# Designing a nanobody against a LysR family regulator

The target is a LysR family transcriptional regulator from Enterobacterales, possibly just one domain of it.

Target sequence: MLANLEVKWLYDVIALEESRSFTLAAKARNISQSSFSRRIQSLEASLGFSIFDRSANPLQLTNRGKIFVGYARNMLDDMDFSDQPY

Starting nanobody, numbered sequentially along the chain: QVQLVESGGGLVQAGDSLRLSCAASGRPGRYNVIAWFRQAPGKEREFVAAIFRYTNIAYYADSVRGRFTISKDNAKNTVNLRMNSLKSEDTAIYYCAAGQGSGIDKLYLPADYNYWGQGTQVTVSS

Co-folded model of the target and the binder:
Amino acid sequence: MLANLEVKWLYDVIALEESRSFTLAAKARNISQSSFSRRIQSLEASLGFSIFDRSANPLQLTNRGKIFVGYARNMLDDMDFSDQPY
Amino acid sequence: QVQLVESGGGLVQAGDSLRLSCAASGRPGRYNVIAWFRQAPGKEREFVAAIFRYTNIAYYADSVRGRFTISKDNAKNTVNLRMNSLKSEDTAIYYCAAGQGSGIDKLYLPADYNYWGQGTQVTVSS
């Protein structure tokens, strides 16, 4: 059970999927690469499975990771997160 | 359905700058990426630049890297392409496209995109 899932983790995994690079994803999320990596590791520990296959170059998602990111995008869409400034 | 309308095309001289805009209407959840493609006479559509919806991560064709900048204006729900240092080789119809791609695997080909605007002409004279 993901009792402490945070919205920031949804944006983190999407940024890593889109860039396939911890360095570029961390830059997109405006945090250090080491902090970003720890946040991904903490999320995967909470889920009980890996989202990313770190052995692949370029970085790839695991099969469970692809499913999770799909749910992450659906959750953001359903929450109607307006990116519009006001 | 996502509907896309391009604007900002025109006739300019080599070395000039131009800004294209793509106004997106419809529900944001129907796309993950907005891209610009261009088509010169007698050629196939080619990738120019793309920007992702949630993260603003951007990718560029090598031929435009350093000269063009893709960005989002969330207040106006538009995606802009600022084109600096224009060359005659940049003459083309520029198309805005929206797709479901989530990374580099489905980014660079017209077939990766589901929705297309009607295009705006950019002509760069010597």

All structures and binding outcomes here come from computation, and none has been measured.

## The CDR loops and the target's E18

What does F52A/G103N do to the starting design? It scores below the start, which remains the current lead. The nanobody's F52, in CDR2, rests against target E18, while G103, in CDR3, only grazes target E17 and E18. Alanine removes the ring and asparagine adds bulk where there was no side chain. The variant has no reliable pose to show which matters.

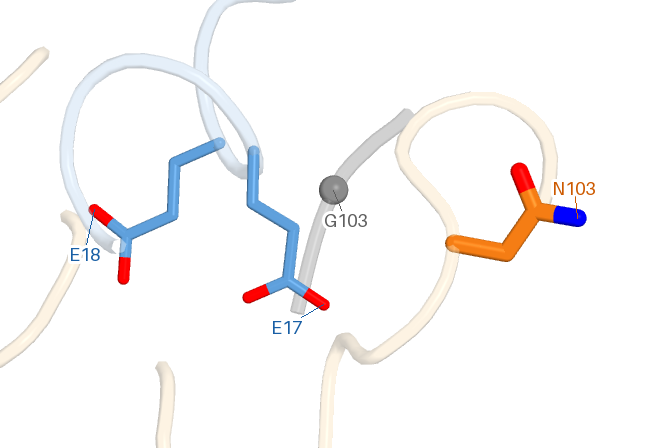
G103N near target E17 and E18, with the variant laid onto the earlier pose, the old side chain in gray, the new in orange and target residues in blue. The close-ups each come from a single predicted structure, whose polar contacts are dashed; the text follows the consensus of the predictions, so the two can differ.

How about Y59F/D105L? This pair also scores below the current lead. In CDR2, Y59 hydrogen-bonds to the backbone of target E18, and in CDR3, D105 forms a salt bridge with target R20. Neither replacement has the polar group for that job, but with no dependable pose, the cause of the drop stays open.

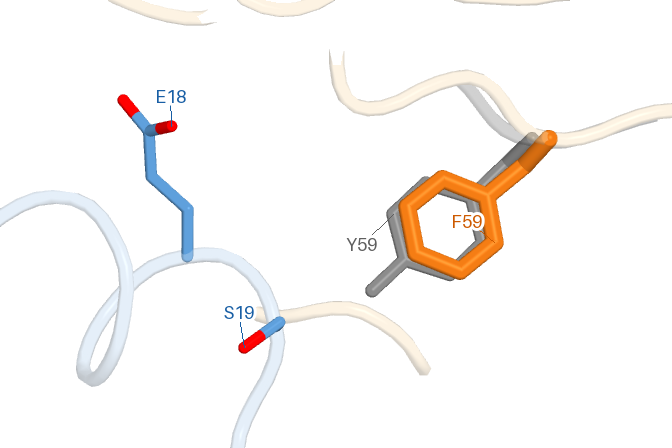
Y59F beside target E18 and S19.

Can CDR2 take F52K/Y54E/T55V? The variant scores far below the current lead and cannot be placed with confidence. Besides removing F52, it changes Y54, which lies against target Y11 and L76 and hydrogen-bonds to D77. A glutamate might be repelled by that aspartate. Valine keeps the shape of T55, which touches target I14 and A15, but lacks the hydroxyl for its hydrogen bond to E18.

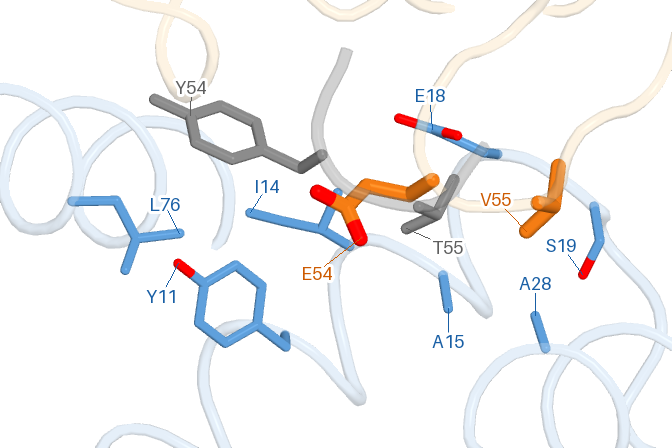
Y54E and T55V with target residues including Y11, I14, A15, E18 and L76.

What happens with G29N/Y54W/G103Q? It too scores far below the current lead, with an uncertain pose. G29, in CDR1, has no consistent target contact to lose. Tryptophan may crowd the space Y54 occupies by target Y11 and L76, and replacing two glycines could restrict the shapes the loops can adopt.

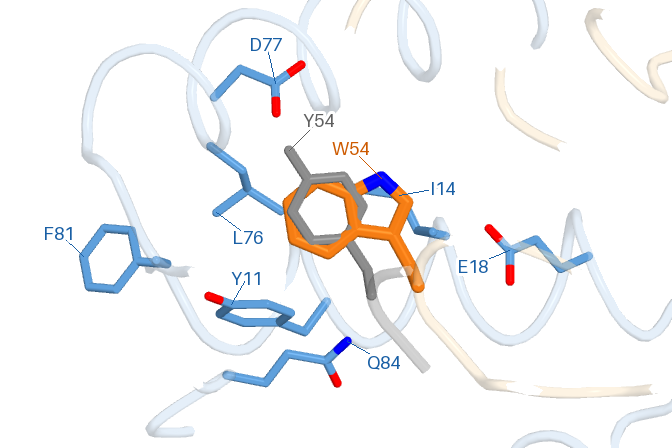
Y54W among target residues including Y11, I14, L76 and D77.

And F52H/G103N? The result is a score far below the current lead, again without a trustworthy pose. Histidine offers target E18 a smaller, more polar ring than F52 does. G103N is shared with the first step, so histidine appears to fare worse than alanine in that background, though no contacts are available to say why.

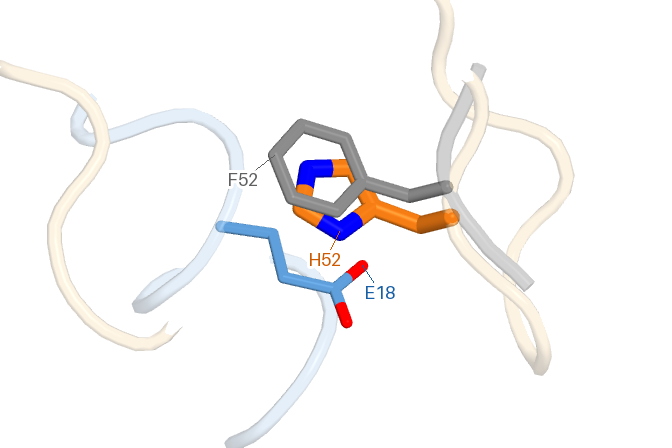
F52H next to target E18.

## The surfaces around target R20 and R73

Where does N32Y/G103F land? It scores above the start and becomes the current lead. In CDR1, Y32 still leans on target R73 but gives up the hydrogen bond N32 made. F103 now lies against target R20, and aromatic rings generally pair well with arginine's flat, charged end. The pose shifts, with the nanobody's R53 gaining a salt bridge to target D80 and D105 losing its bridge to R20. Either mutation could be responsible for the gain.

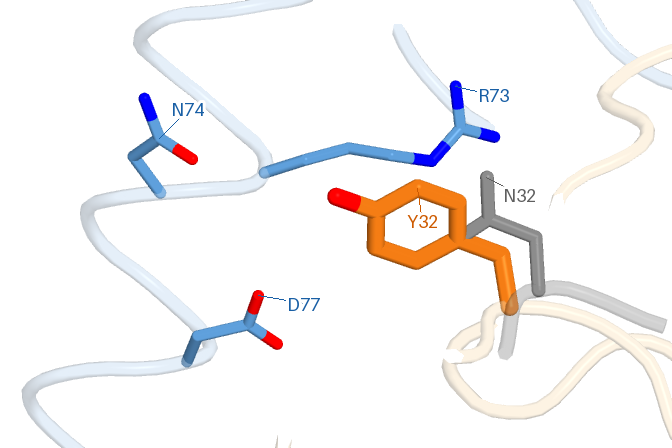
N32Y beside target R73, N74 and D77.

What follows from P28L/F103R? The design scores far below the current lead. The nanobody's P28 had touched target Y86, and F103 had covered R20, but neither replacement finds a lasting contact. An arginine facing another arginine is a plausible liability. The nanobody's S102 also loses its hydrogen bond to target E17, and new contacts from Y54 to target D80 and I104 to target E18 evidently don't compensate.

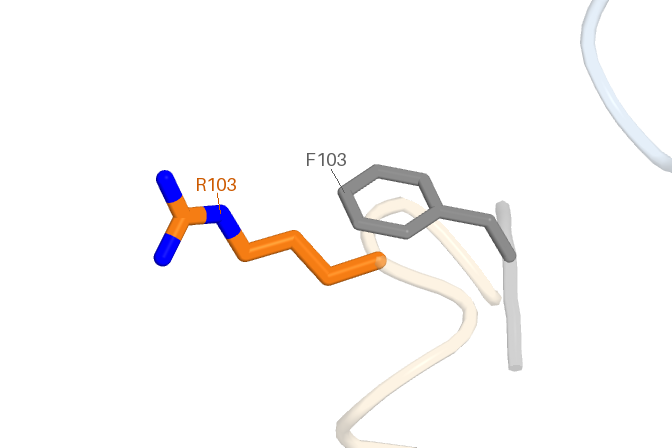
F103R, with the old binder laid onto the new pose and no target residue close enough to draw.

How does Y32N/Y54L compare? It scores above the current lead and takes its place. The restored N32 stays against target R73. L54 also settles on R73, giving up tyrosine's packing on target Y11 and L76 and its hydrogen bonds to D77, while R53 loses its bridge to target D80. These contacts don't explain the improvement. The lead now differs from the start only by Y54L/G103F.

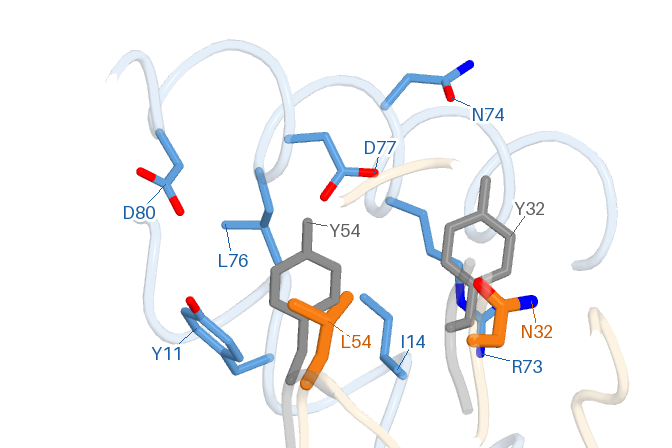
Y54L and Y32N with target residues including Y11, R73, L76 and D77.

## CDR2 and CDR3 along the target helices

What comes of G29L/I57S? It scores far below the current lead. I57, in CDR2, fits against target A15 and A28, small nonpolar residues that should suit its hydrocarbon side chain. The shorter, polar serine only brushes target E18 and A28, and L29 makes no regular contact. As the pose moves, Y59 loses its hydrogen bond to target E18 and F103 leaves target S19, despite some new contacts from CDR2.

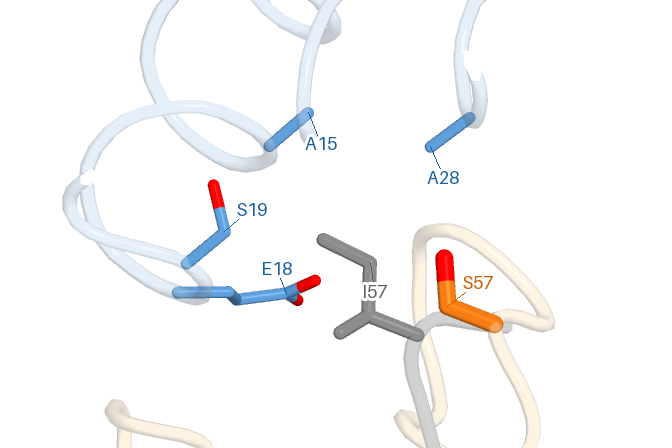
I57S near target A15, E18, S19 and A28.

What about L54M/S102Q? This one scores below the current lead. Methionine keeps leucine's contact with target R73 and reaches L76 too. However, S102 had packed against and hydrogen-bonded to target E17, whereas the longer glutamine only skims it, suggesting that a short donor fits better. I104 gains a backbone hydrogen bond to target E18, but N32 comes off target R73 and F103 off S19.

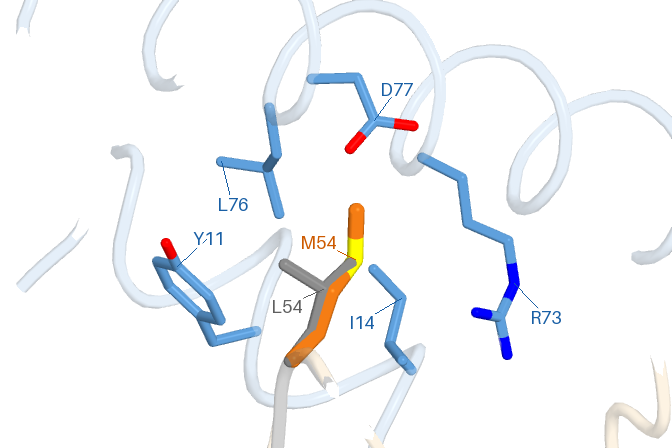
L54M among target Y11, I14, R73, L76 and D77.

Does N32Q/F103N change the picture? It scores below the current lead. Q32 packs on target R73 as N32 did, but N103 hardly reaches target R20, where phenylalanine had covered both S19 and R20. In the shifted pose, D105 regains its salt bridge to R20 while S102 loses its bond to target E17. The lost ring and hydrogen bond may outweigh the recovered charge pair.

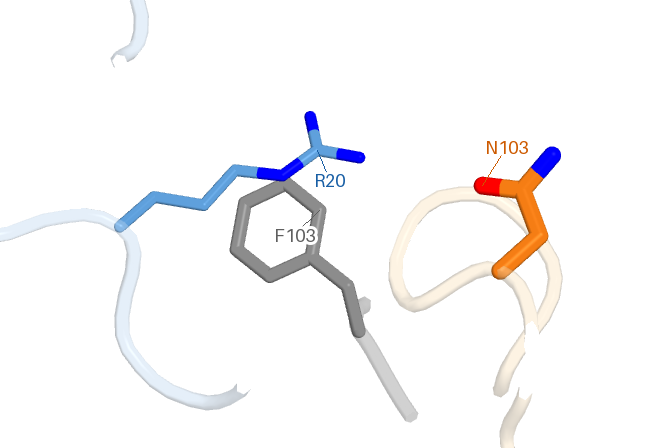
F103N near target R20, with the old binder laid onto the new pose.

How does P28T/Y59W/F103Y fare? It scores above the current lead, and all three mutations carry forward. Y103 keeps a ring on target R20 and now meets E18 rather than S19. T55 adds packing on target E18, and I104 bonds to it backbone to backbone. T28 loses proline's faint contact with target D77, while W59 trades the hydrogen bond to E18 for a light touch on target L24. A closer fit around E18 may explain the gain, though no single mutation can claim it.

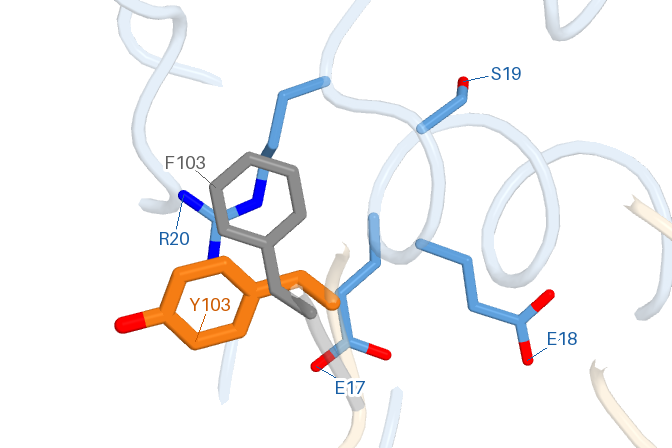
F103Y beside target E17, E18, S19 and R20.

What does L54I/W59Y/Y103N bring? It scores far below the current lead. I54 packs against target Y11, I14 and L76, which leucine now only grazes, and Y59 recovers its bond to the target E18 backbone. But N103 holds neither E18 nor R20, S102 lets go of target E17, and both T55's packing and I104's backbone bond at E18 disappear. Although I104 now touches R20, the loosened CDR3 is a likely cause.

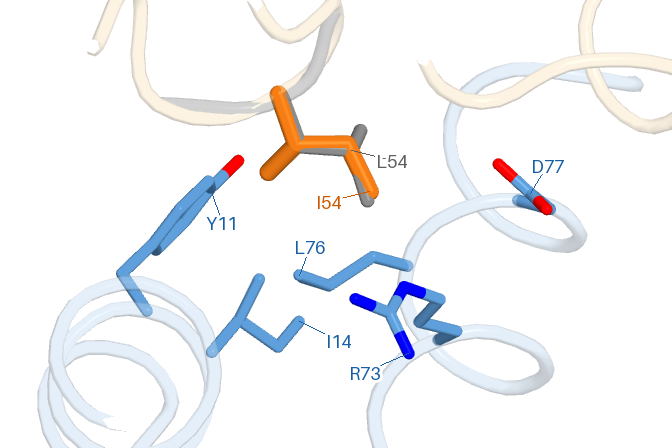
L54I among target Y11, I14, R73, L76 and D77.

What is the effect of L54A/I104L? The pair scores far below the current lead and yields no convincing pose. Alanine shortens a side chain that lightly touches target Y11, I14, R73, L76 and D77. I104 bonds to target E18 through its backbone, which leucine could also do, so any harm there might come through loop shape.

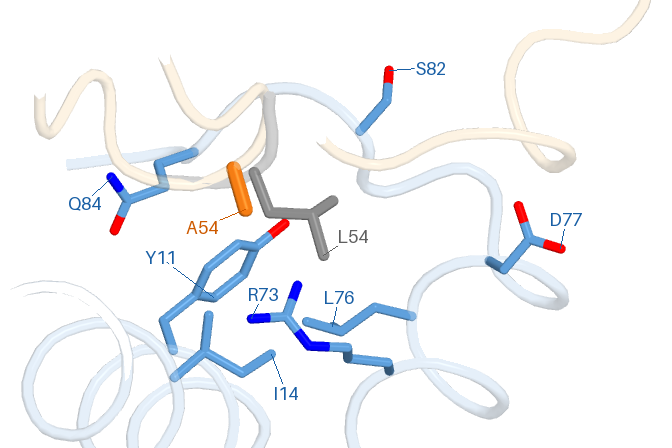
L54A with target residues including Y11, I14, R73, L76 and D77.

Where does N32W/I57Y/W59Y come out? Its score falls far below the current lead. W32 replaces a hydrogen bond to target R73 with packing on I14, R73 and L76. Y57 lies on target S19 and L24 instead of A15 and A28, and Y59 again bonds to target E18. The larger rings at 32 and 57 may push the nanobody out of register: the pose shifts and L54 gains packing, but T55 leaves target I14, S102 leaves E17 and Y103 leaves E18.

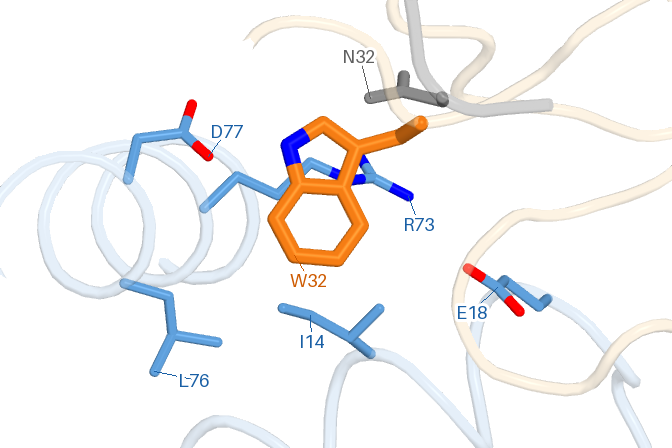
N32W among target I14, E18, R73, L76 and D77.

And I57T/S102L? This combination scores far below the current lead, with no well-defined pose. Threonine brings a smaller, more polar side chain to target A15 and A28, while leucine cannot make serine's side-chain hydrogen bond to target E17. Each mutation plausibly mismatches its patch.

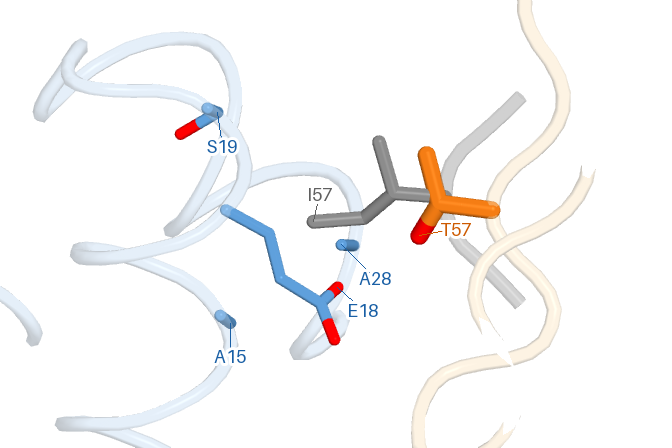
I57T near target A15, E18, S19 and A28.

## The target's acidic residues and the A15 patch

What happens when G29R/L54K adds positive charge? The variant scores about level with the current lead and is not kept. Where G29 scarcely met target D77, R29 packs against it, hydrogen-bonds to its backbone and forms a salt bridge with target D78. K54 replaces leucine's light contacts with packing on target L76 and a bridge to D77. The charges are complementary, but the cost of shedding water and ordering long side chains may cancel the benefit.

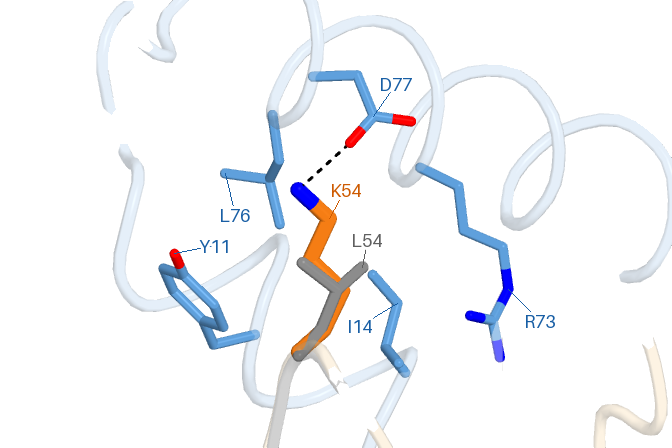
L54K among target Y11, I14, R73, L76 and D77.

How does I57R/Y103H do? It scores far below the current lead, and its placement is unreliable. Arginine puts a long, charged side chain where isoleucine met the nonpolar target A15 and A28. Histidine offers a smaller, more polar ring than tyrosine to target E18 and R20. Either could disturb the fit.

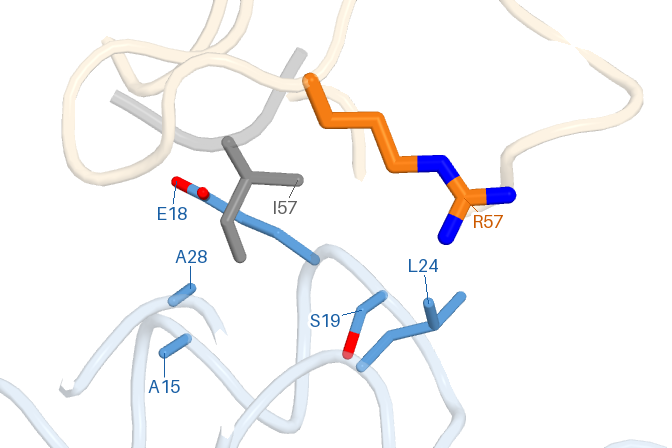
I57R beside target A15, E18, S19, L24 and A28.

What about T55A/I104D? It scores far below the current lead, without a settled pose. Alanine removes T55's hydrogen bond to target E18 and much of the side chain that touches I14, A15 and E18. Aspartate adds a negative charge where I104's backbone meets that same glutamate, so both mutations may strain the contact with E18.

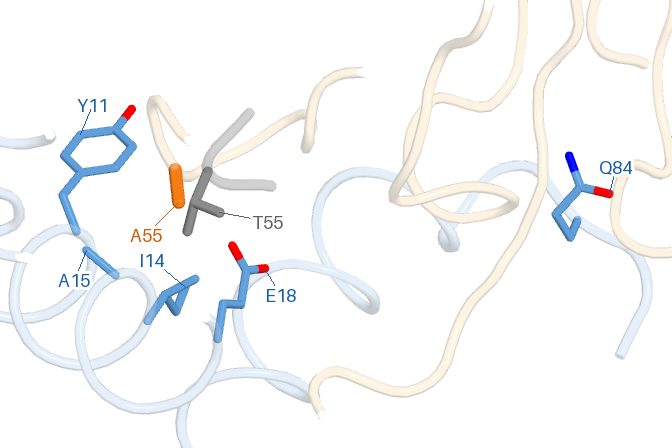
T55A with target residues including Y11, I14, A15 and E18.

## What this target wants from a binder

The best design carries P28T/Y54L/Y59W/G103Y. It scores far above the start and has a confidently predicted interface.

Final sequence: QVQLVESGGGLVQAGDSLRLSCAASGRTGRYNVIAWFRQAPGKEREFVAAIFRLTNIAWYADSVRGRFTISKDNAKNTVNLRMNSLKSEDTAIYYCAAGQGSYIDKLYLPADYNYWGQGTQVTVSS

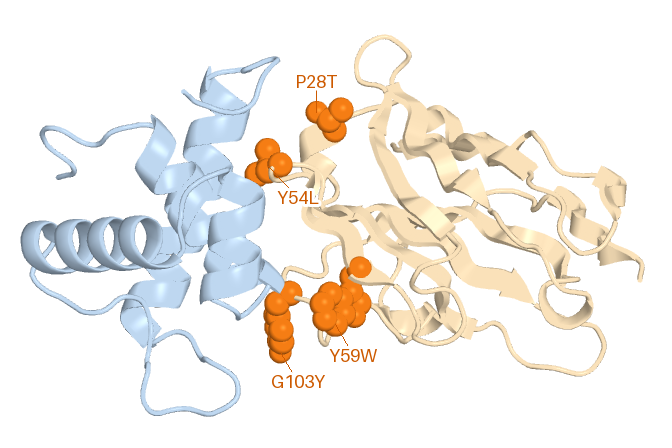
The final complex, with the target in pale blue, the nanobody in pale orange and side chains that differ from the start as orange spheres.

The predictions favor a binder built around target E18, with F52 against it, T55 hydrogen-bonding to it while touching I14 and A15, and the backbone of I104 paired with its backbone. Alongside, they favor a short hydroxyl side chain at 102 for target E17, tyrosine or phenylalanine at 103 for target R20, and isoleucine at 57 for target A15 and A28. On the neighboring helix, N32 hydrogen-bonds to target R73 and R53 forms a salt bridge with target D77.

Leucine serves at 54, and lysine is tolerated there alongside R29, but the extra salt bridges bring no predicted advantage. The starting bonds from Y59 and D105 appear dispensable.

The predictions argue against replacing F52, T55, I57, S102 or I104, and against asparagine, glutamine, histidine or arginine at 103. Every step combines mutations, so these preferences are inferred from patterns across variants, and new contacts look worthwhile only when the modelled hold on target E17, E18 and R20 survives.